Mutating a nanobody against an HNH nuclease domain

The starting design is a nanobody set against an HNH nuclease domain-containing protein. Structures and outcomes here are all computed, with each binding change reflecting how a prediction rates that mutant's interface.

Target: MAKSRRAKACDISQAVKAKVWERDQHRCIFCGSAVNVMPNAHVVPASDGGMGIEENIITACTRLAENDCHFRFDNGTKEERAAMYAQARAHLKQFYPNLENIEVRYKKYRF

Starting nanobody: QVQLVESGGGLVQAGGSLRLSCAASGFTEIVWRMEWYRQAPGKEREGVAAIWIIGHGTRYADSVKGRFTISRDNAKNTVYLQMNSLKPEDTAVYYCNVKVVTSEEYIVSYWGQGTQVTVSA

A model of the two together, with the target as the first chain:
């Protein structure tokens, strides 16, 4: 089965991963770890239509890391996710000052 | 009211050690990162060390790696900079910086007043 247009839009290209990796200085934006990190965390989740664009992707440590920030960001308590979401948005606003005007969710039709 | 109180600066001979402290209080917002900067006369302010509050991540300038250690006392909201094997080129005013995330999702810095470190040959 071929991927839908939505699924393709939410995938993260190698070009985007490379940009995010360098933007985030090879470190988890939440805890500063330089070990076991990947530039592949969606701020708006792919399940909610979050696209794989640099304005929606951050670097976070993985399940092999002490803090497991990617897992906590996706699956933590409501309070923890809200705090981490605010941190991710604040981080991205340093690079994209117009972030509030950027649509990061997949939309099939736009007018 | 936000307060940053730095201490521990002074005069030391090359090869010696100092421990700087920065006590942070009065924050109502999420403290994200605490950092040490320094500025020598006639030079731009430069980053020295950083510690992420939520995790154990630390970062150091290349010029201080292996000699300086940043650490945190969670109970006292205090950050330390242990400076070993000091060199004359470490002479500077050292500043504490606290980065917070505001309710509007911005990163804002608060700065301490600075503490002088002087390393004699």
């Amino acid at each position: 089965m071929a991927k839908s247009r939505r699924a393709k839009a939410c995938d993260i290209s190698q070009a985007v991963k490379a940009k995010v990796w360098e933007r985030d200085q090879h470190r988890c934006i939440f805890c500063g770890s330089a070990v076991n990190v990947m530039p592949n965390a969606h701020v708006v989740p792919a399940s909610d239509g979050g696209m794989g664009i640099e304005e929606n992707i951050i670097t976070a440590c993985t399940r092999l890391a002490e803090n497991d920030c990617h897992f906590r960001f996706d699956n933590g308590t409501k309070e923890e996710r809200a705090a981490m979401y605010a941190q991710a948005r604040a981080h991205l606003k340093q690079f994209y000052p117009n972030l509030e005007n950027i649509e990061v969710r997949y939309k099939k039709y736009r007018f | 009211q936000v307060q940053l109180v730095e201490s521990g600066g002074g005069l030391v001979q090359a090869g010696g050690s100092l421990r700087l402290s920065c006590a942070a209080s009065g924050f109502t917002e999420i403290v994200w990162r605490m950092e040490w900067y320094r500025q020598a006369p006639g030079k731009e302010r430069e980053g020295v060390a950083a510690i992420w509050i939520i995790g154990h991540g630390t970062r150091y300038a290349d010029s201080v790696k292996g000699r300086f250690t940043i650490s945190r006392d969670n109970a006292k909201n205090t950050v330390y900079l242990q400076m070993n094997s000091l060199k004359p080129e470490d002479t500077a005013v050292y500043y504490c910086n606290v980065k917070v995330v505001t309710s509007e999702e911005y990163i804002v810095s608060y700065w301490g007043q600075g503490t002088q470190v002087t390393v004699s040959a």

Numbering runs sequentially along each chain, without an antibody scheme. The nanobody's CDR2 lies along the target loop from Gln25 to Gly32, and CDR3 covers the helical face from Ala86 to Gln94. CDR1 reaches both. Each mutant is compared with the parent, the best design so far.

We begin with E105D in CDR3. The binder's Glu105 rests against target Ala86 and Arg89 and forms salt bridges with Arg89 and Lys93, close to the like-charged Glu100. Relative to the parent, E105D is predicted to be neutral for binding. The shorter Asp keeps the packing but leaves both the salt bridges and the acidic neighbor, effects that may offset each other.

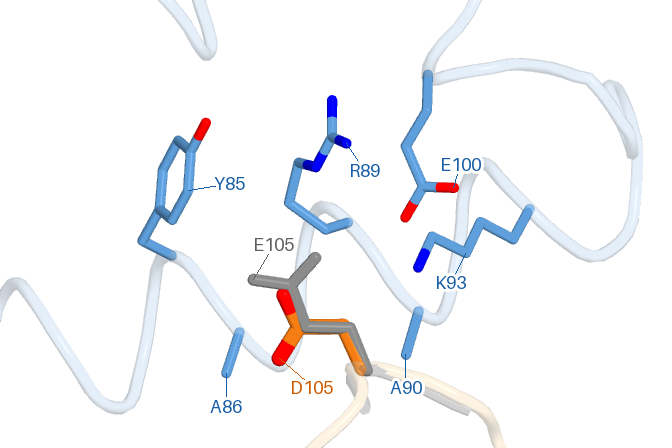
E105D near target Arg89, Lys93 and Glu100, with the old side chain gray, the new one orange and target residues blue. Throughout, dashed lines are the polar contacts of just the one model drawn; some don't hold up in repeat predictions, and the text doesn't count them.

E105Q removes the charge from that same glutamate. Predicted affinity is neither gained nor lost. Gln keeps the packing and hydrogen-bonds through the backbone with target Lys93, so the salt bridges look dispensable. The parent stands.

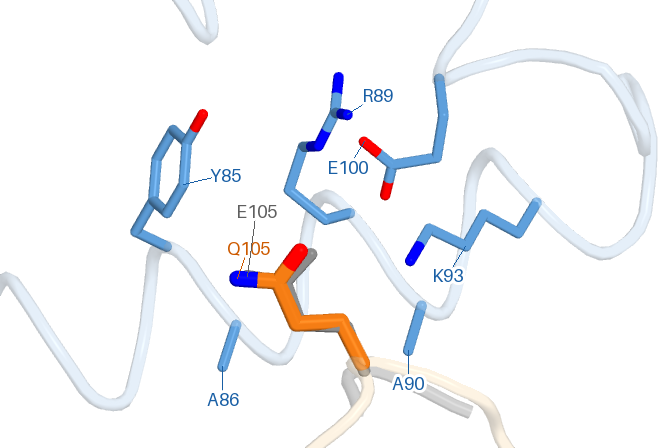
E105Q beside target Ala86, Arg89 and Lys93.

I54M changes a CDR2 isoleucine that only grazes target Phe30, Asn67, Arg72 and Gln87. It makes the modelled interaction stronger. Met settles against target Phe30 and Met84, probably because its flexible, unbranched chain reaches hydrophobic surface that Ile cannot. This mutant becomes the parent.

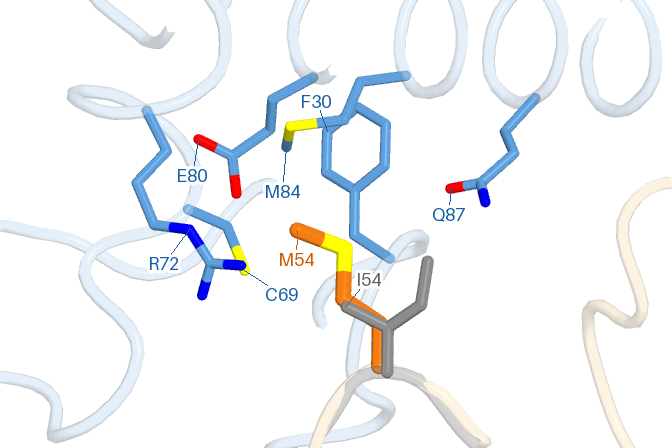
I54M among target Phe30, Arg72 and Met84.

Next, W52N comes with M54L. The binder's Trp52 lies against target Arg27, Cys31 and Gly32, and its Met54 against Phe30 and Met84. So here's the deal with this pair: it is predicted to bind far worse. No reliable pose emerges, so there are no new contacts to read, and the blame can't be divided.

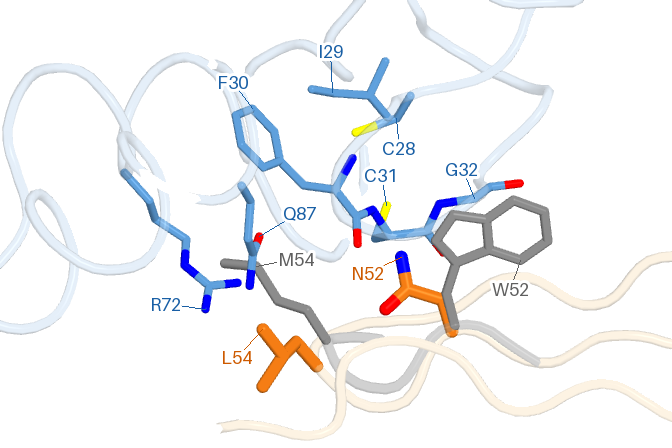
W52N and M54L laid onto the parent's pose, near target Phe30, Cys31 and Gly32.

W52L alone swaps that loop-facing tryptophan for a smaller hydrophobic residue. Afterward, the expected affinity is far lower. Again the binder finds no dependable placement, which suggests the loop needs tryptophan's broad, flat ring and that hydrophobicity alone is not enough.

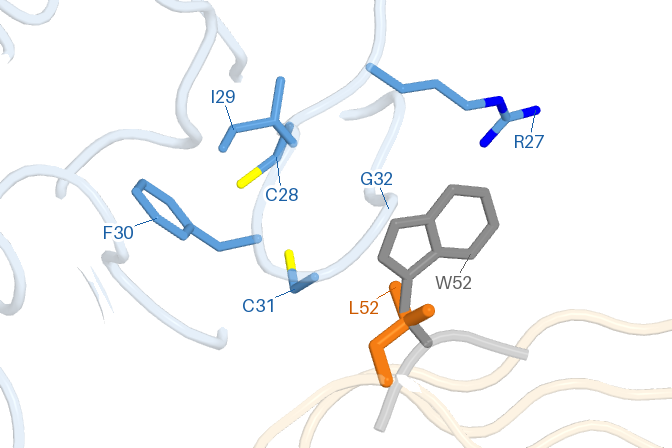
W52L beside target Arg27, Cys31 and Gly32.

V100A and I107V trim CDR3. The binder's Val100 has no consistent target contact, while Ile107 touches target Ala90 and Gln94. The pair is predicted to be beneficial for binding. Ala100 stays out of contact, Val107 keeps the same partners, and the binder's Trp52 gains a hydrogen bond to the backbone of target Ile29. Smaller side chains may let the binder seat better, though neither mutation can be credited alone. Both carry forward into the new parent.

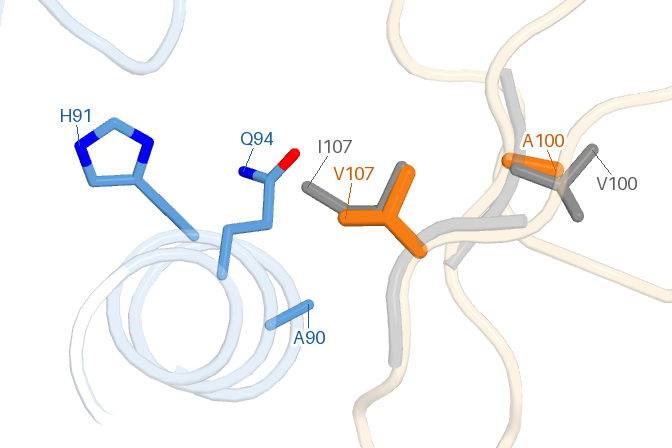
V100A and I107V, with target Ala90, His91 and Gln94.

I30L and E104Q come together. The binder's Ile30, in CDR1, touches target Ala83 and Gln87, and its Glu104 makes a backbone hydrogen bond with target Lys93. Computed affinity is neither gained nor lost, so the parent stays. Both replacements keep those contacts. The bond from Trp52 to target Ile29 disappears, so it is probably not decisive by itself.

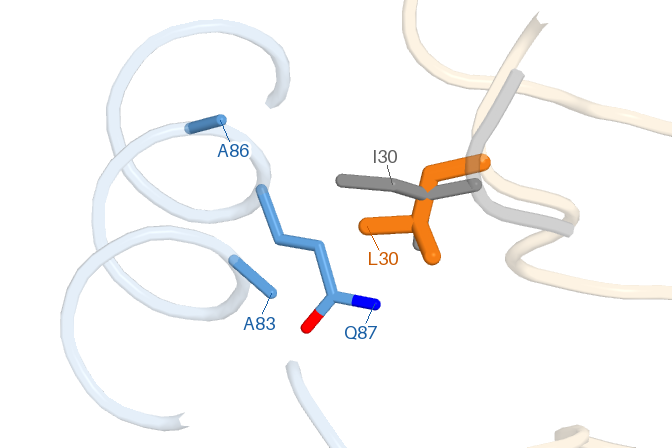
I30L beside target Ala83 and Gln87.

M54W enlarges the binder's Met54, which now nestles against target Phe30, Cys69 and Met84 and makes a backbone hydrogen bond with Asn67. The predicted interaction is weaker. Trp touches target Met84 and Gln87 but loses the other partners, and Trp52's bond to target Ile29 goes too. A rigid ring seems to fit this niche less well than a pliable chain.

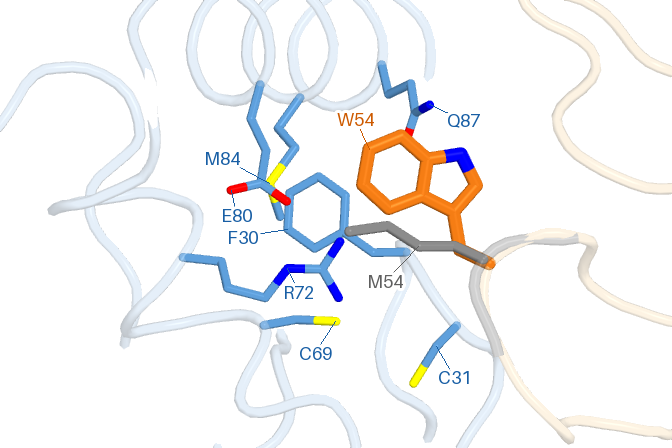
M54W among target Phe30, Cys69, Met84 and Gln87.

I30L returns with V107H, replacing the isoleucine beside target Ala83 and Gln87 and the valine beside Ala90 and Gln94. This mutant is expected to bind far worse. Leu30 keeps only Ala83, while His107 hydrogen-bonds to target Gln87 and Gln94 and touches Ala90 and His91. Meanwhile the binder's Trp32 loses target His91, and both it and Trp52 lose their bonds to target Ile29. Since I30L was tolerated earlier, the bulkier histidine is the likelier cause.

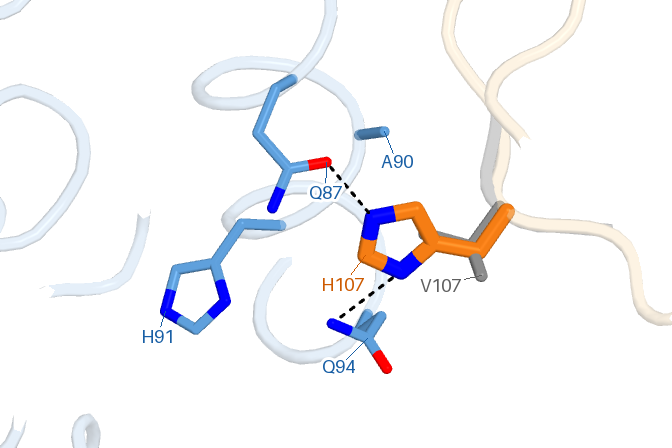
V107H among target Gln87, Ala90, His91 and Gln94.

E105Q is tried on the current parent, where the glutamate still pairs with target Arg89 and Lys93. The modelled affinity is about the same, and the mutation is not kept. Gln holds the packing and a backbone bond with Lys93, while the binder's Met54 picks up target Arg72. Negative charge again appears optional here.

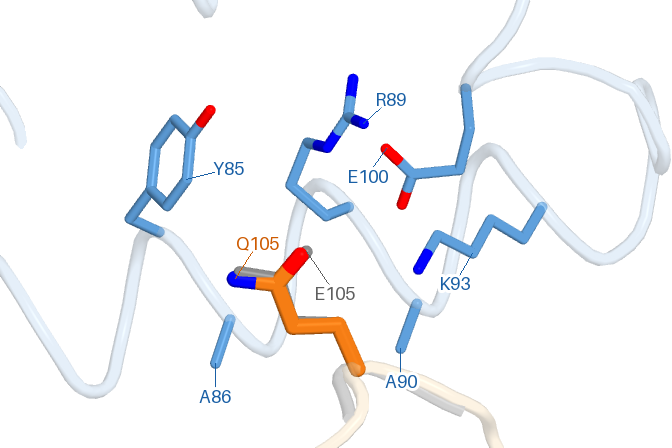
E105Q near target Arg89, Lys93 and Glu100.

I30W with W52H replaces the isoleucine against target Ala83 and Gln87, and the tryptophan that covers Cys31 and Gly32 and bonds to Ile29. The pair is likely to be very detrimental to binding. Trp30 touches target Ala83 and Ala86. His52 meets target Phe30, Cys31 and Gly32 without the Ile29 bond, and the binder's Met54 loses target Cys69. A smaller ring may be a poor substitute at 52, though the added bulk at 30 could also contribute.

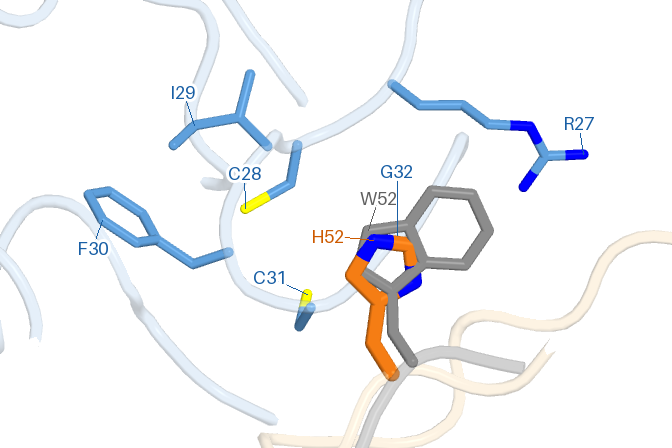
W52H along the target loop from Arg27 to Gly32.

V101Y changes a CDR3 valine seated on target Ala86, Gln87 and Ala90. As a result, much predicted affinity is lost. Tyr keeps those partners and hydrogen-bonds to the backbone of target Ala83, but the binder's Ile30, Trp32 and Trp52 each lose a contact. Small alanines let a binder approach a helix closely, and a large ring probably wedges the surfaces apart.

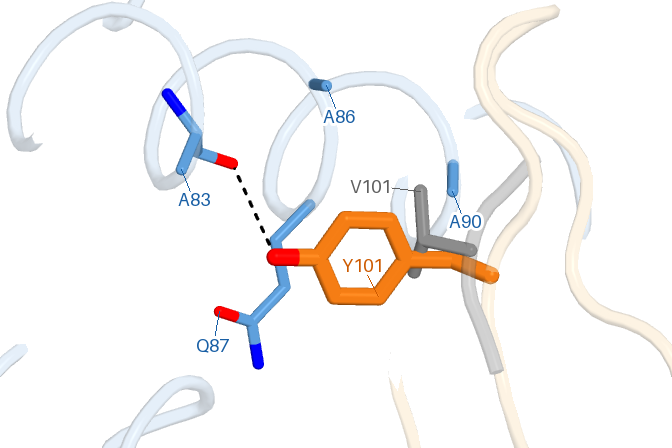
V101Y against target Ala83, Ala86, Gln87 and Ala90.

E105R reverses the charge facing target Arg89 and Lys93. It makes the computed interaction weaker. Arg keeps the packing and the backbone bond and also reaches target Tyr85, but it likely suffers repulsion from those basic neighbors.

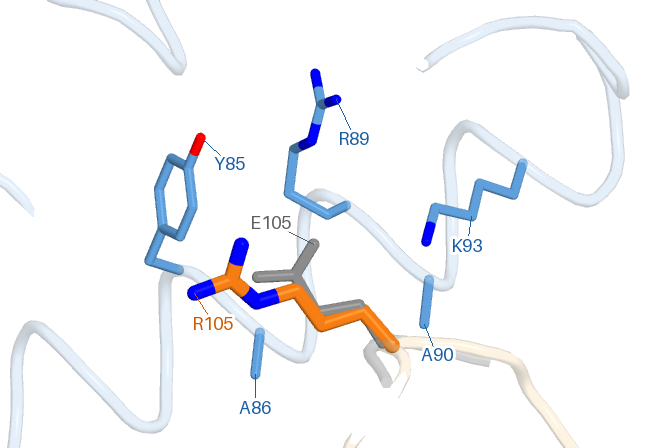
E105R beside target Tyr85, Arg89 and Lys93.

I30S puts a small polar residue where isoleucine meets target Ala83 and Gln87. This mutant is predicted to bind about the same, leaving the parent in place. Ser makes no lasting contact, which suggests that packing here adds little.

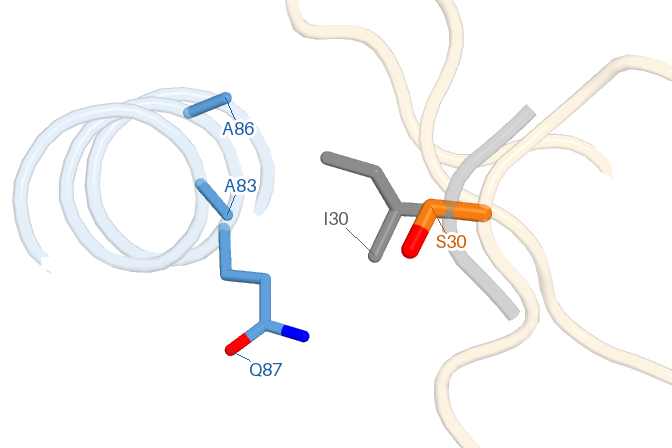
I30S near target Ala83 and Gln87.

G55M and E105N alter a CDR2 glycine that just brushes target Cys31 and the glutamate paired with target Arg89 and Lys93. The expected affinity is lower. Met55 reaches target Phe30, Cys31, Cys69, Arg72 and Met84 and bonds with Asn67, while the binder's Met54 loses Phe30, Cys69 and Asn67. Asn105 keeps only its packing. With Asp and Gln both tolerated at 105, competition between the methionines is a plausible cause, though it was not isolated.

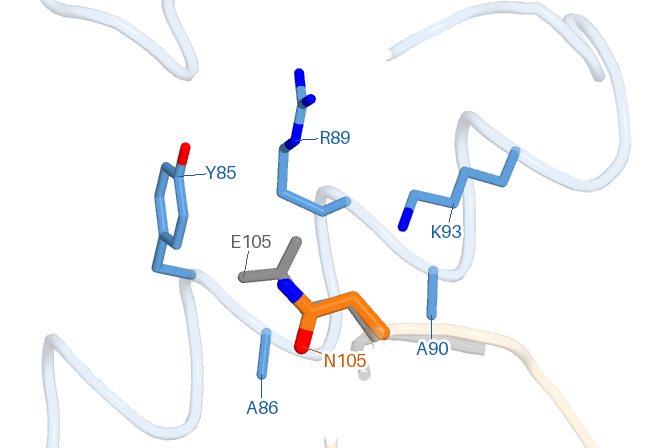
E105N beside target Ala86, Arg89 and Lys93.

W52Q and V107L replace the tryptophan on the target's Ile29 to Gly32 stretch and the valine on Ala90 and Gln94. Together they are predicted to be highly detrimental. Gln52 touches target Cys31 and bonds to the backbone of Phe30, and Leu107 keeps valine's partners. The binder's Trp32 loses target Ile29 and His91, and its Met54 loses Phe30. Losing the ring could explain this, as in the other Trp52 mutants, but Leu107 may share the blame.

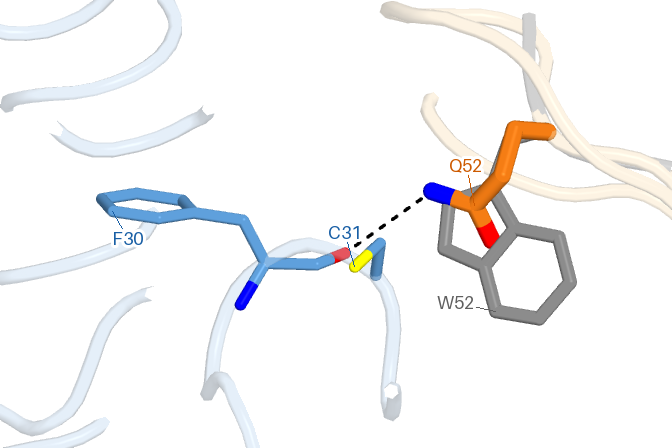
W52Q near target Phe30 and Cys31, with the old binder laid onto the new pose.

The best design carries I54M, V100A and I107V. It is predicted to bind far better than the start, with moderate confidence in the modelled interface.

Final nanobody: QVQLVESGGGLVQAGGSLRLSCAASGFTEIVWRMEWYRQAPGKEREGVAAIWIMGHGTRYADSVKGRFTISRDNAKNTVYLQMNSLKPEDTAVYYCNVKAVTSEEYVVSYWGQGTQVTVSA

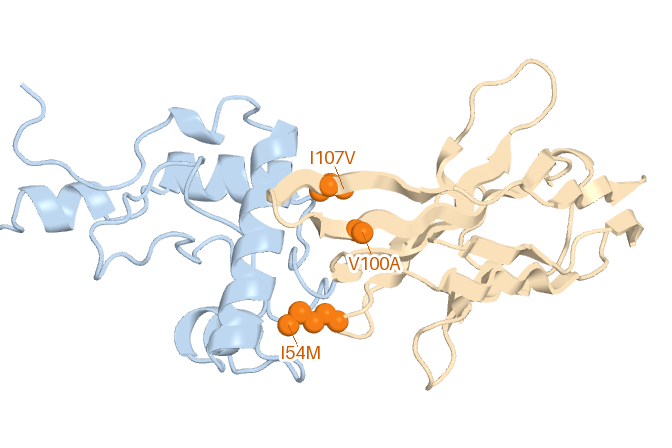
The final complex, with the target pale blue, the binder pale orange and side chains that differ from the start as orange spheres.

Against the target's loop, the predictions favor tryptophan at binder position 52, alongside hydrogen bonds from Trp32, Gly57 and Thr58, which were never varied. They favor flexible methionine at 54 for the niche lined by target Phe30, Cys69 and Met84, with glycine left at 55. Against the helix they favor compact hydrophobic residues: valine at 101, and valine at 107 together with alanine at 100. Binder position 30 accepts Ile, Leu or Ser, and 105 accepts Glu, Asp or Gln. They disfavor replacing Trp52, adding positive charge at 105, and placing rings at 54, 101 and probably 107, even where a ring brings new hydrogen bonds.